# An antibody Fv against a putative glutamate formimidoyltransferase

The starting design is an antibody Fv that uses loops from both chains to sit on a putative glutamate formimidoyltransferase (formimidoyltetrahydrofolate cyclodeaminase) from fabids.

Target, possibly one domain of the protein: MDYNTACKDKKKKTIDQSMLLCCKLFISESRNLAVLDAIERAARLDPESVIVNKFEDRAYNRVRYTIVSYVLHDSTGSAIYSPLHQTVLAMAEAAFGAINLEQHSGAHPRLGVVDDIVFHPLARASLDEAAWLAKAVAVDIGNKFQGCSSISICCSTPYRQGS

Starting design: VH: QVQLQESGPGLVKPSGTLSLTCAVSGGSIDDEDLLTWVRQPPGRGLEWIGEILFFGLTNYNPSLKSRVTISVDQSKSQFSLKLTSVTAADTAVYYCLRTVGIEEAWGQGTLVTVSS VL: DIQLTQSPSSLSASVGDRVTITCRASQSTNNFLNWYQQKPGKAPKFLIFSTSRLQSGVPSRFSGGGSGTDFTLTISSLQPEDFATYYCQQSRLSSNTFGQGTKVEIK

Modelled complex:
């Protein structure tokens, strides 16, 4: 058994919270594999967050990552922590870092490589937990990427809302 | 809107395997879905069996864990329950349900009887 | 594992009565306690999540409360369609637990 398999078995099986949040992270790049690899490596830095889906839309030069982790609450039921917070920030930072390294000439930087960050409840969490996390991430995105106002950060019920 | 329908044999012999399928219509199974099986013995209360996210993460009732498998077939918009080594104690109405956030859709339930 | 004990097991009431059902957990649920309604021959209906939050479409006569290990479901003015069995439910960690149910019957 190699080292990577042993690490996966040990760490990835510790997600035991029944309340899960999901993030859909939209990247306006589907062709530059080095950029996508940097983003995915950033996601793997925290084994308690898992990329569970990657959807490539080459017609629109876009990739959507679906990332899942848990949310913890204090004894009063207030949300206090989720690994998704730092994982999403790390992925956004990796995206901007990788794009900026590829622009050495007078070419215009691709400041909109991270389009949307959408949080929604997955298992037994409510919109309140998703909103809490969206707000926390929006504050940190604003602080770290002050010149990038095109990133949309929100929470929503999933697409299959009953009507 | 979304509708769920359980299907499978209504009678299973002791020591056999109970196998049920839940078909989801009016929508598809995707990465927001939590898919669950619950049962209710006649005249008794509800018992959670287990759940699965479409990408394979499962949680099972500890009292049933050694005998239960839940699986999903996203292409058919279906998910399934297998319960092995059944006894009369496994006679119940079996419900499937689909949860997206806090929104739930339940199947109508199907009675499975374990009897010789 | 968290055990949920409902009280009473059954009760008889008239239309218009105020009904209160209690649910006691064997350990704290961090206030993540849910309530379901079930009528004979039908699947359960999700009423209340996170102790006190009403599901969409649930009449305002239903309310939930409590904290820690002690929780309540209250129907402020019982209607004919409210005669049913009510279950509390918790969904912490790797398993879900239901209470044994409280049957609300016509007096």
């Amino acid at each position: 058994m190699d080292y990577n398999t042993a690490c996966k078995d040990k760490k990835k099986k510790t997600i035991d919270q029944s309340m899960l949040l999901c993030c859909k992270l939209f990247i306006s790049e589907s062709r530059n594999l080095a950029v996508l690899d940097a983003i995915e490596r950033a996601a793997r830095l925290d084994p308690e967050s898992v990329i569970v889906n990657k959807f490539e839309d080459r017609a629109y030069n876009r990739v959507r990552y679906t990332i899942v982790s848990y949310v913890l609450h204090d004894s009063t039921g207030s949300a206090i922590y989720s690994p998704l917070h730092q994982t999403v920030l790390a992925m956004a930072e990796a995206a901007f870092g990788a794009i900026n390294l590829e622009q050495h000439s007078g070419a215009h930087p691709r400041l909109g490589v991270v389009d949307d960050i959408v949080f929604h409840p997955l298992a037994r969490a409510s919109l309140d937990e998703a909103a809490w996390l969206a707000k926390a991430v929006a504050v940190d995105i604003g602080n770290k990427f002050q010149g990038c106002s095109s990133i949309s950060i929100c929470c929503s019920t999933p697409y299959r809302q009953g009507s | 809107q979304v509708q769920l329908q359980e299907s499978g044999p209504g009678l299973v012999k002791p020591s056999g395997t109970l196998s049920l399928t839940c078909a989801v219509s009016g929508g598809s199974i995707d990465d927001e879905d939590l898919l669950t099986w619950v049962r209710q013995p006649p005249g008794r209360g509800l018992e959670w069996i287990g759940e699965i996210l479409f990408f394979g993460l499962t949680n099972y009732n500890p009292s049933l864990k050694s005998r239960v498998t839940i699986s999903v077939d996203q292409s058919k918009s279906q998910f399934s329950l297998k319960l092995t080594s059944v006894t009369a104690a496994d006679t119940a109405v079996y419900y499937c349900l689909r949860t997206v956030g806090i929104e739930e859709a339940w199947g109508q339930g199907t009675l499975v009887t374990v009897s010789s | 594992d968290i055990q949920l004990t409902q009280s009473p097991s059954s009760l008889s009431a008239s239309v218009g009565d105020r009904v209160t059902i209690t649910c006691r957990a064997s350990q704290s649920t961090n206030n993540f306690l849910n309530w379901y309604q079930q009528k004979p021959g039908k699947a359960p209906k999700f009423l209340i999540f996170s102790t006190s939050r009403l599901q969409s479409g649930v009449p305002s006569r239903f309310s939930g409360g409590g904290s820690g290990t002690d929780f309540t479901l209250t129907i402020s003015s019982l209607q004919p369609e409210d005669f049913a069995t009510y279950y509390c439910q918790q969904s912490r960690l790797s398993s879900n637990t239901f209470g044994q149910g409280t049957k609300v019957e016509i007096k």

Numbering is sequential along each chain. All structures here are predicted, and the binding outcomes are computed from their interfaces, not measured.

Heavy-chain D31 and E32 form salt bridges with target K24, heavy-chain E51 with target R124, and light-chain R53 with target D128. Heavy-chain F55 rests on target V52 and V68, and heavy-chain L53 and L34 meet target L122 and A123. Light-chain F32 lies against target M19 and H73. Each step modifies the baseline, the best design so far.

## The light-chain CDR3 loop

Light-chain S91N comes out behind in the prediction. Serine touches target R124 and makes a backbone hydrogen bond to target S18, whereas asparagine keeps only the R124 contact. Heavy-chain L53 also leaves target L122, so the cost may be spread across the interface.

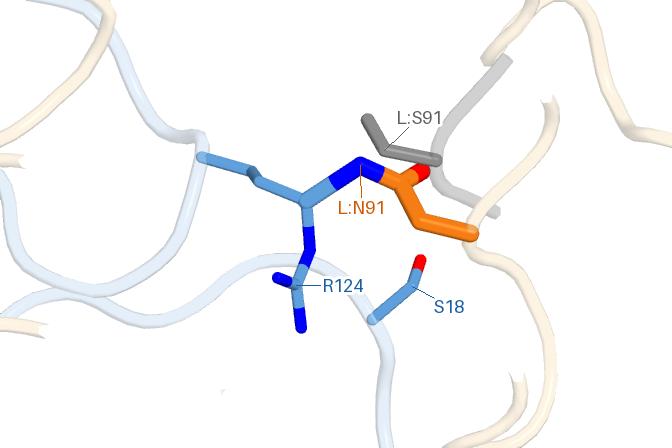
Light-chain S91N near target S18 and R124, with the old side chain gray, the new one orange and target residues blue. Here and below, any dashes link polar atoms that lie close in one sampled model; the text follows the consensus of the predictions, so the two can differ.

With light-chain L93T, predicted affinity is higher, and this becomes the baseline. Leucine only grazes target D16, Q17 and S18, while the smaller threonine settles against D16, plausibly a better match for this polar stretch. The Fv shifts, bringing heavy-chain V100 onto target Y159 and light-chain N31 onto target T76. Heavy-chain R98 moves away from target R160, which may ease repulsion, although light-chain S91 loses its hydrogen bond.

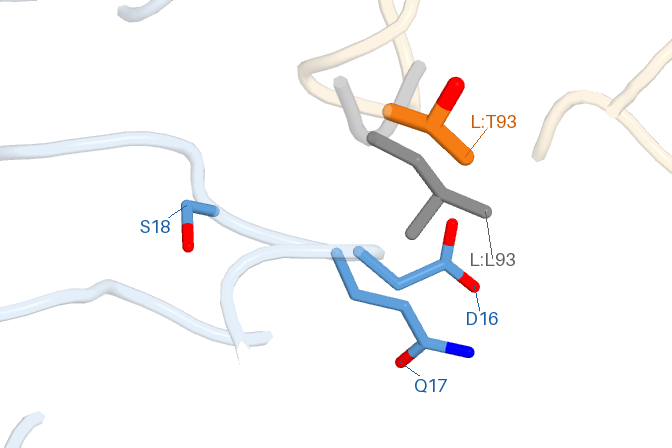
Light-chain L93T beside target D16, Q17 and S18.

Light-chain S91I leaves predicted affinity about the same and is not kept. Isoleucine retains target R124, adds packing against target M19 and restores the backbone bond to target S18. Heavy-chain L34 also reaches R124, but heavy-chain V100 loses target Y159, perhaps offsetting the gains.

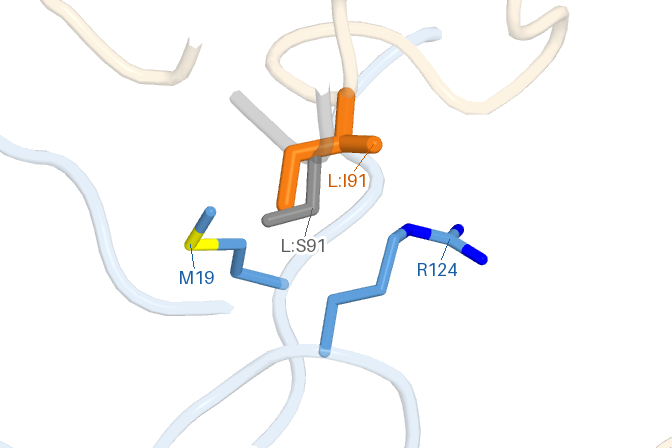
Light-chain S91I with target M19 and R124.

## Loops of both chains around the site

Heavy-chain D31T+G56Y with light-chain N31D is less likely to bind, by the model. Threonine gives up the salt bridge to target K24, and the new light-chain aspartate lacks asparagine's hydrogen bond to the backbone of target T76. Tyrosine reaches target V52 where glycine has no stable partner, but the Fv moves and heavy-chain F55 loses target V52 and V68. Any of these changes could contribute.

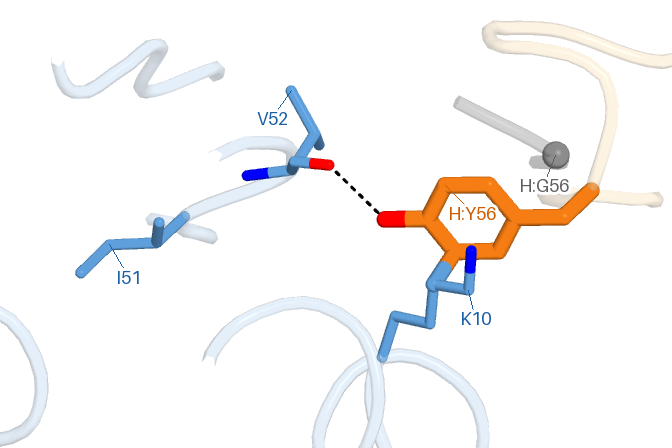
Heavy-chain G56Y near target K10, I51 and V52.

Predicted affinity is far lower with light-chain N96K. Asparagine brushes target R124, so a lysine here may bring two positive charges together. The variant cannot be placed reliably on the target, leaving no contacts to confirm this.

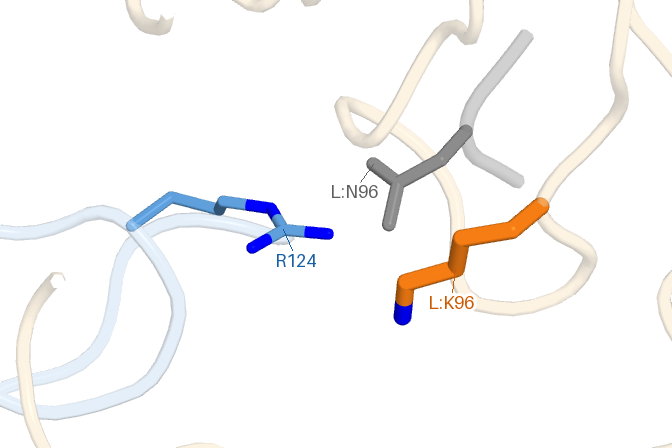
Light-chain N96K next to target R124.

Heavy-chain E32Q with light-chain N30T+S91W falls behind in the prediction. Glutamine keeps glutamate's packing against target H120 and P158, and tryptophan keeps target R124 while regaining the backbone bond to target S18. Threonine loses asparagine's faint contacts along target H73 to G77, and light-chain F32 slips off G77. A looser hold on that loop may matter, but no substitution is isolated.

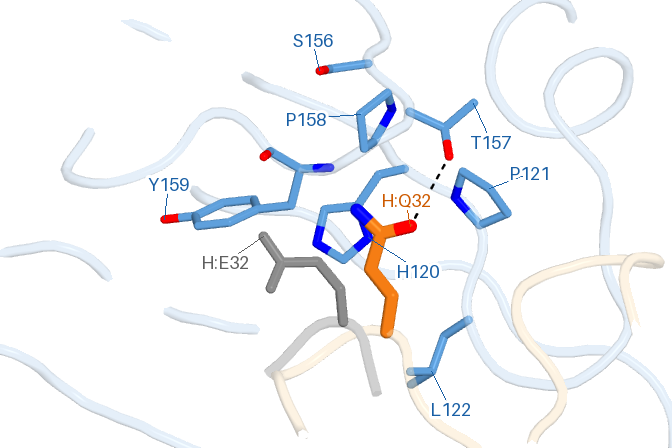
Heavy-chain E32Q among target H120, L122, T157 and P158.

The step combining heavy-chain F54R with light-chain N31Q+R53S is far less likely to bind, by the model. In the baseline, the phenylalanine skims target V52 and T66, the asparagine bonds to the backbone of target T76, and the arginine pairs with target D128. Serine cannot supply that salt bridge, but without a dependable placement for the variant, the cause stays open.

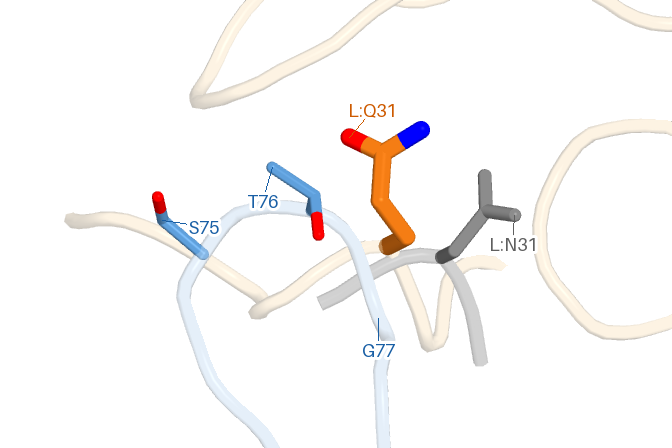
Light-chain N31Q beside target S75, T76 and G77.

## The heavy chain near target H120 and P158

Heavy-chain E32R+V100L with light-chain T93I lowers predicted affinity. Leucine preserves the contacts with target P158 and Y159, as isoleucine does with target D16. Arginine stays on target H120 and trades P158 for hydrogen bonds to target S156 and the backbone of T157, but its positive charge lies near target K24. The Fv repositions, and heavy-chain F55 loses target V68. Repulsion and lost packing may outweigh the new bonds.

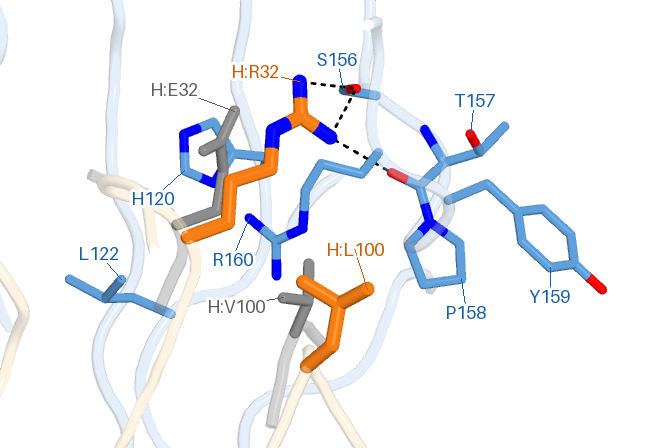
Heavy-chain E32R+V100L with target H120, S156, T157, P158 and Y159.

Heavy-chain E32S comes out about level in the prediction, so the baseline still carries only light-chain L93T. Serine keeps target P158 but no longer reaches target H120. This suggests that neither glutamate's length nor its charge is essential in this baseline.

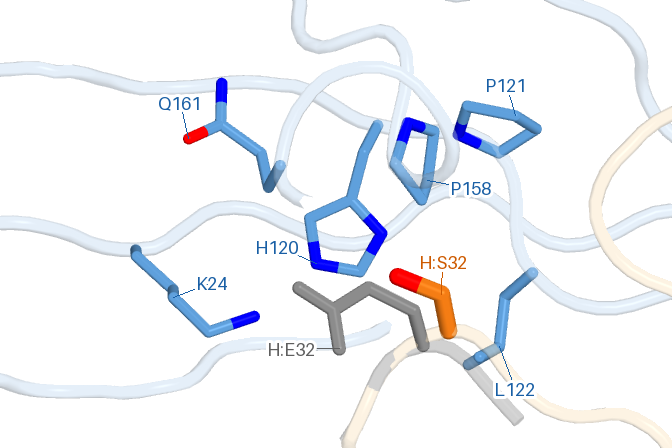
Heavy-chain E32S near target K24, H120 and P158.

## Heavy-chain CDR2 and the surrounding loops

For heavy-chain E51Y with light-chain F32D+R92N, predicted affinity is much lower. Tyrosine forfeits the salt bridge to target R124 and scarcely reaches target I15. Aspartate replaces aromatic packing against target M19, H73 and G77 with a hydrogen bond to target S18, while light-chain position 92 stays marginal. The Fv shifts, and light-chain S91 also loses R124. The missing charge pair and ring are both plausible causes.

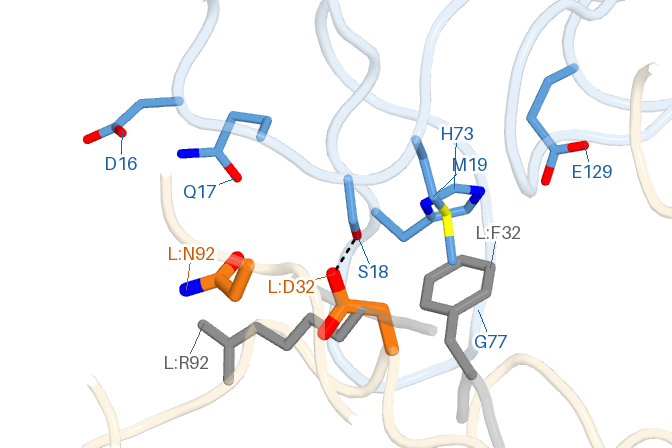
Light-chain F32D+R92N with target D16, S18, M19, H73 and G77.

By the model, heavy-chain G56L makes the design less likely to bind. Leucine finds target C7, where glycine has no lasting contact. However, the Fv moves, separating heavy-chain D31 from target K24 and heavy-chain L53 from target L122. Both bulky replacements for this glycine accompany a shift, suggesting that a large side chain is hard to accommodate.

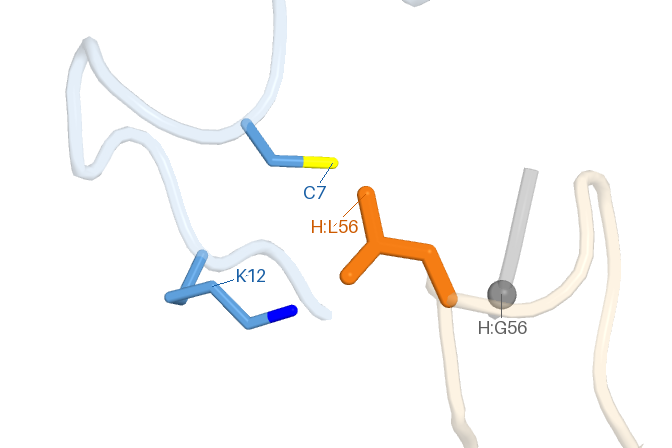
Heavy-chain G56L near target C7 and K12.

Heavy-chain L34K+E103D with light-chain R92W lands far behind in the prediction. Beforehand, the leucine rests on target A123, the glutamate lies against target Y159, and the arginine grazes target Q17 to M19. Lysine might be repelled by nearby target R124, but the variant yields no trustworthy complex and the three effects cannot be separated.

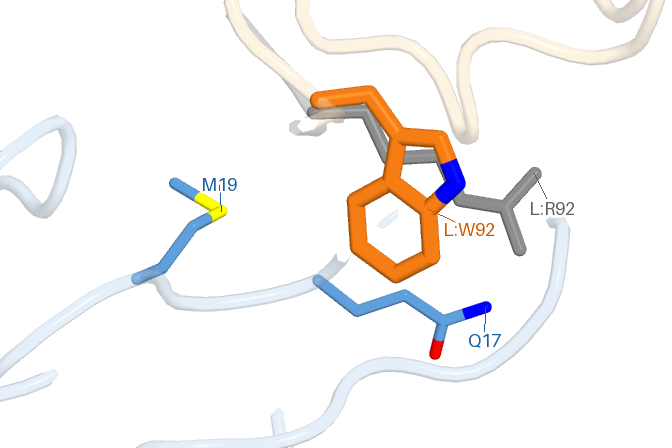
Light-chain R92W, laid onto the earlier design's pose, with target Q17 and M19.

Heavy-chain F55H sharply lowers predicted affinity. Phenylalanine covers a hydrophobic patch of target C7, V52, V68 and L122, while the smaller, more polar histidine holds none of it. The Fv moves, and new bonds from heavy-chain D31 to target N53 and R64 do not make up the loss. This single substitution points to the phenyl ring as an anchor.

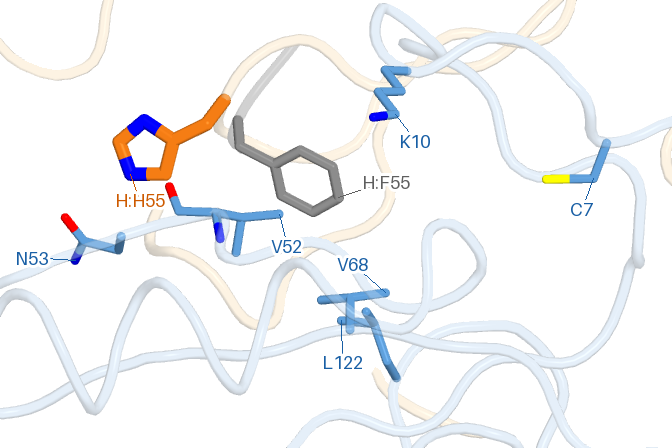
Heavy-chain F55H with target C7, V52, V68 and L122.

Heavy-chain N59H+T99I with light-chain S91I comes out ahead in the prediction and becomes the baseline. Histidine hydrogen-bonds to the backbone of target I15, which asparagine only leans on. Heavy-chain I99 just reaches target R124, where threonine has no consistent contact. Light-chain I91 again adds target M19 and the backbone bond to target S18, and heavy-chain F55 gains target Y3. Since S91I alone is neutral, the gain appears to need at least one heavy-chain substitution.

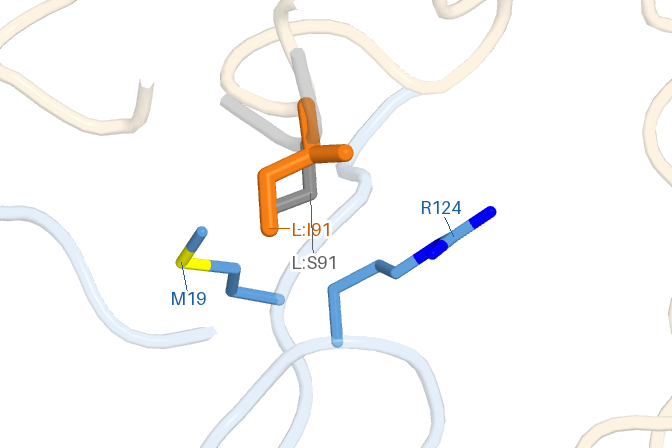
Light-chain S91I beside target M19 and R124.

With heavy-chain L53F, the design is far less likely to bind, by the model, and the baseline stands. Leucine touches target A123, and phenylalanine extends this to target L20 and L122. Yet heavy-chain F54 loses target V52, and heavy-chain T58 loses its hydrogen bonds to target N4. The larger ring may gain its contacts by displacing the rest of the loop.

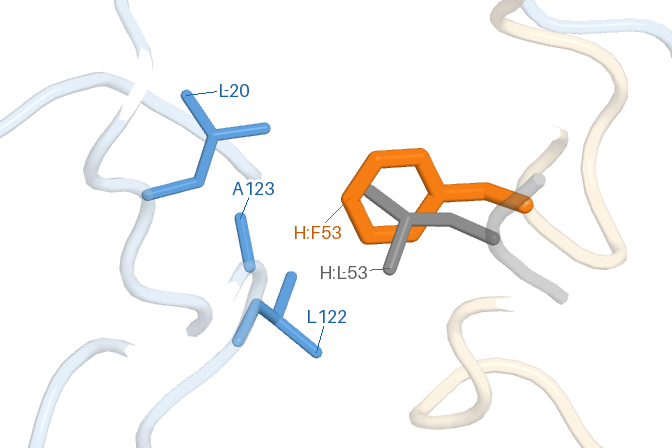
Heavy-chain L53F with target L20, L122 and A123.

## The whole interface

The best design carries heavy-chain N59H+T99I and light-chain S91I+L93T, and its predicted affinity is far higher than that of the start.

Final design: VH: QVQLQESGPGLVKPSGTLSLTCAVSGGSIDDEDLLTWVRQPPGRGLEWIGEILFFGLTHYNPSLKSRVTISVDQSKSQFSLKLTSVTAADTAVYYCLRIVGIEEAWGQGTLVTVSS VL: DIQLTQSPSSLSASVGDRVTITCRASQSTNNFLNWYQQKPGKAPKFLIFSTSRLQSGVPSRFSGGGSGTDFTLTISSLQPEDFATYYCQQIRTSSNTFGQGTKVEIK

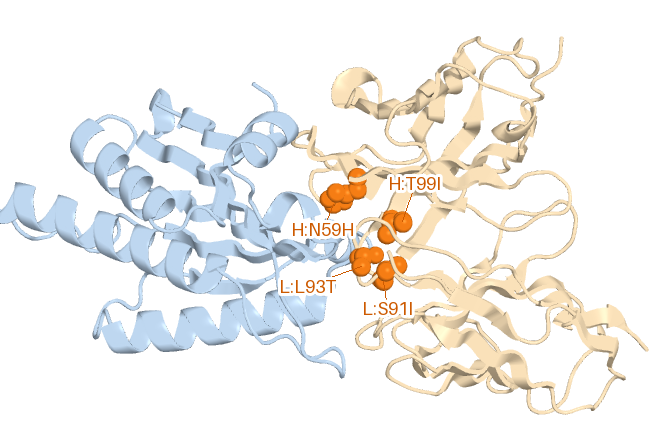
The final complex, with the target pale blue, the binder pale orange and side chains that differ from the start as orange spheres.

The predictions favor a hydrophobic ring at heavy-chain 55, over target V52 and V68, with leucine at heavy-chain 53 and glycine at 56. Farther along that loop, T58 and H59 supply hydrogen bonds to target N4 and I15. On the light chain, they favor threonine at 93 and, on evidence from combined substitutions, phenylalanine at 32 and isoleucine at 91 against target M19.

The favored design also matches charges: heavy-chain D31 faces target K24, heavy-chain E51 and E104 face target R124, and light-chain R53 faces target D128, though none is tested alone. Heavy-chain 32 tolerates serine. The predictions argue against positive charge near target K24 or R124, histidine in place of the heavy-chain F55 ring, and extra bulk at heavy-chain 53 or 56, even when it adds local contacts.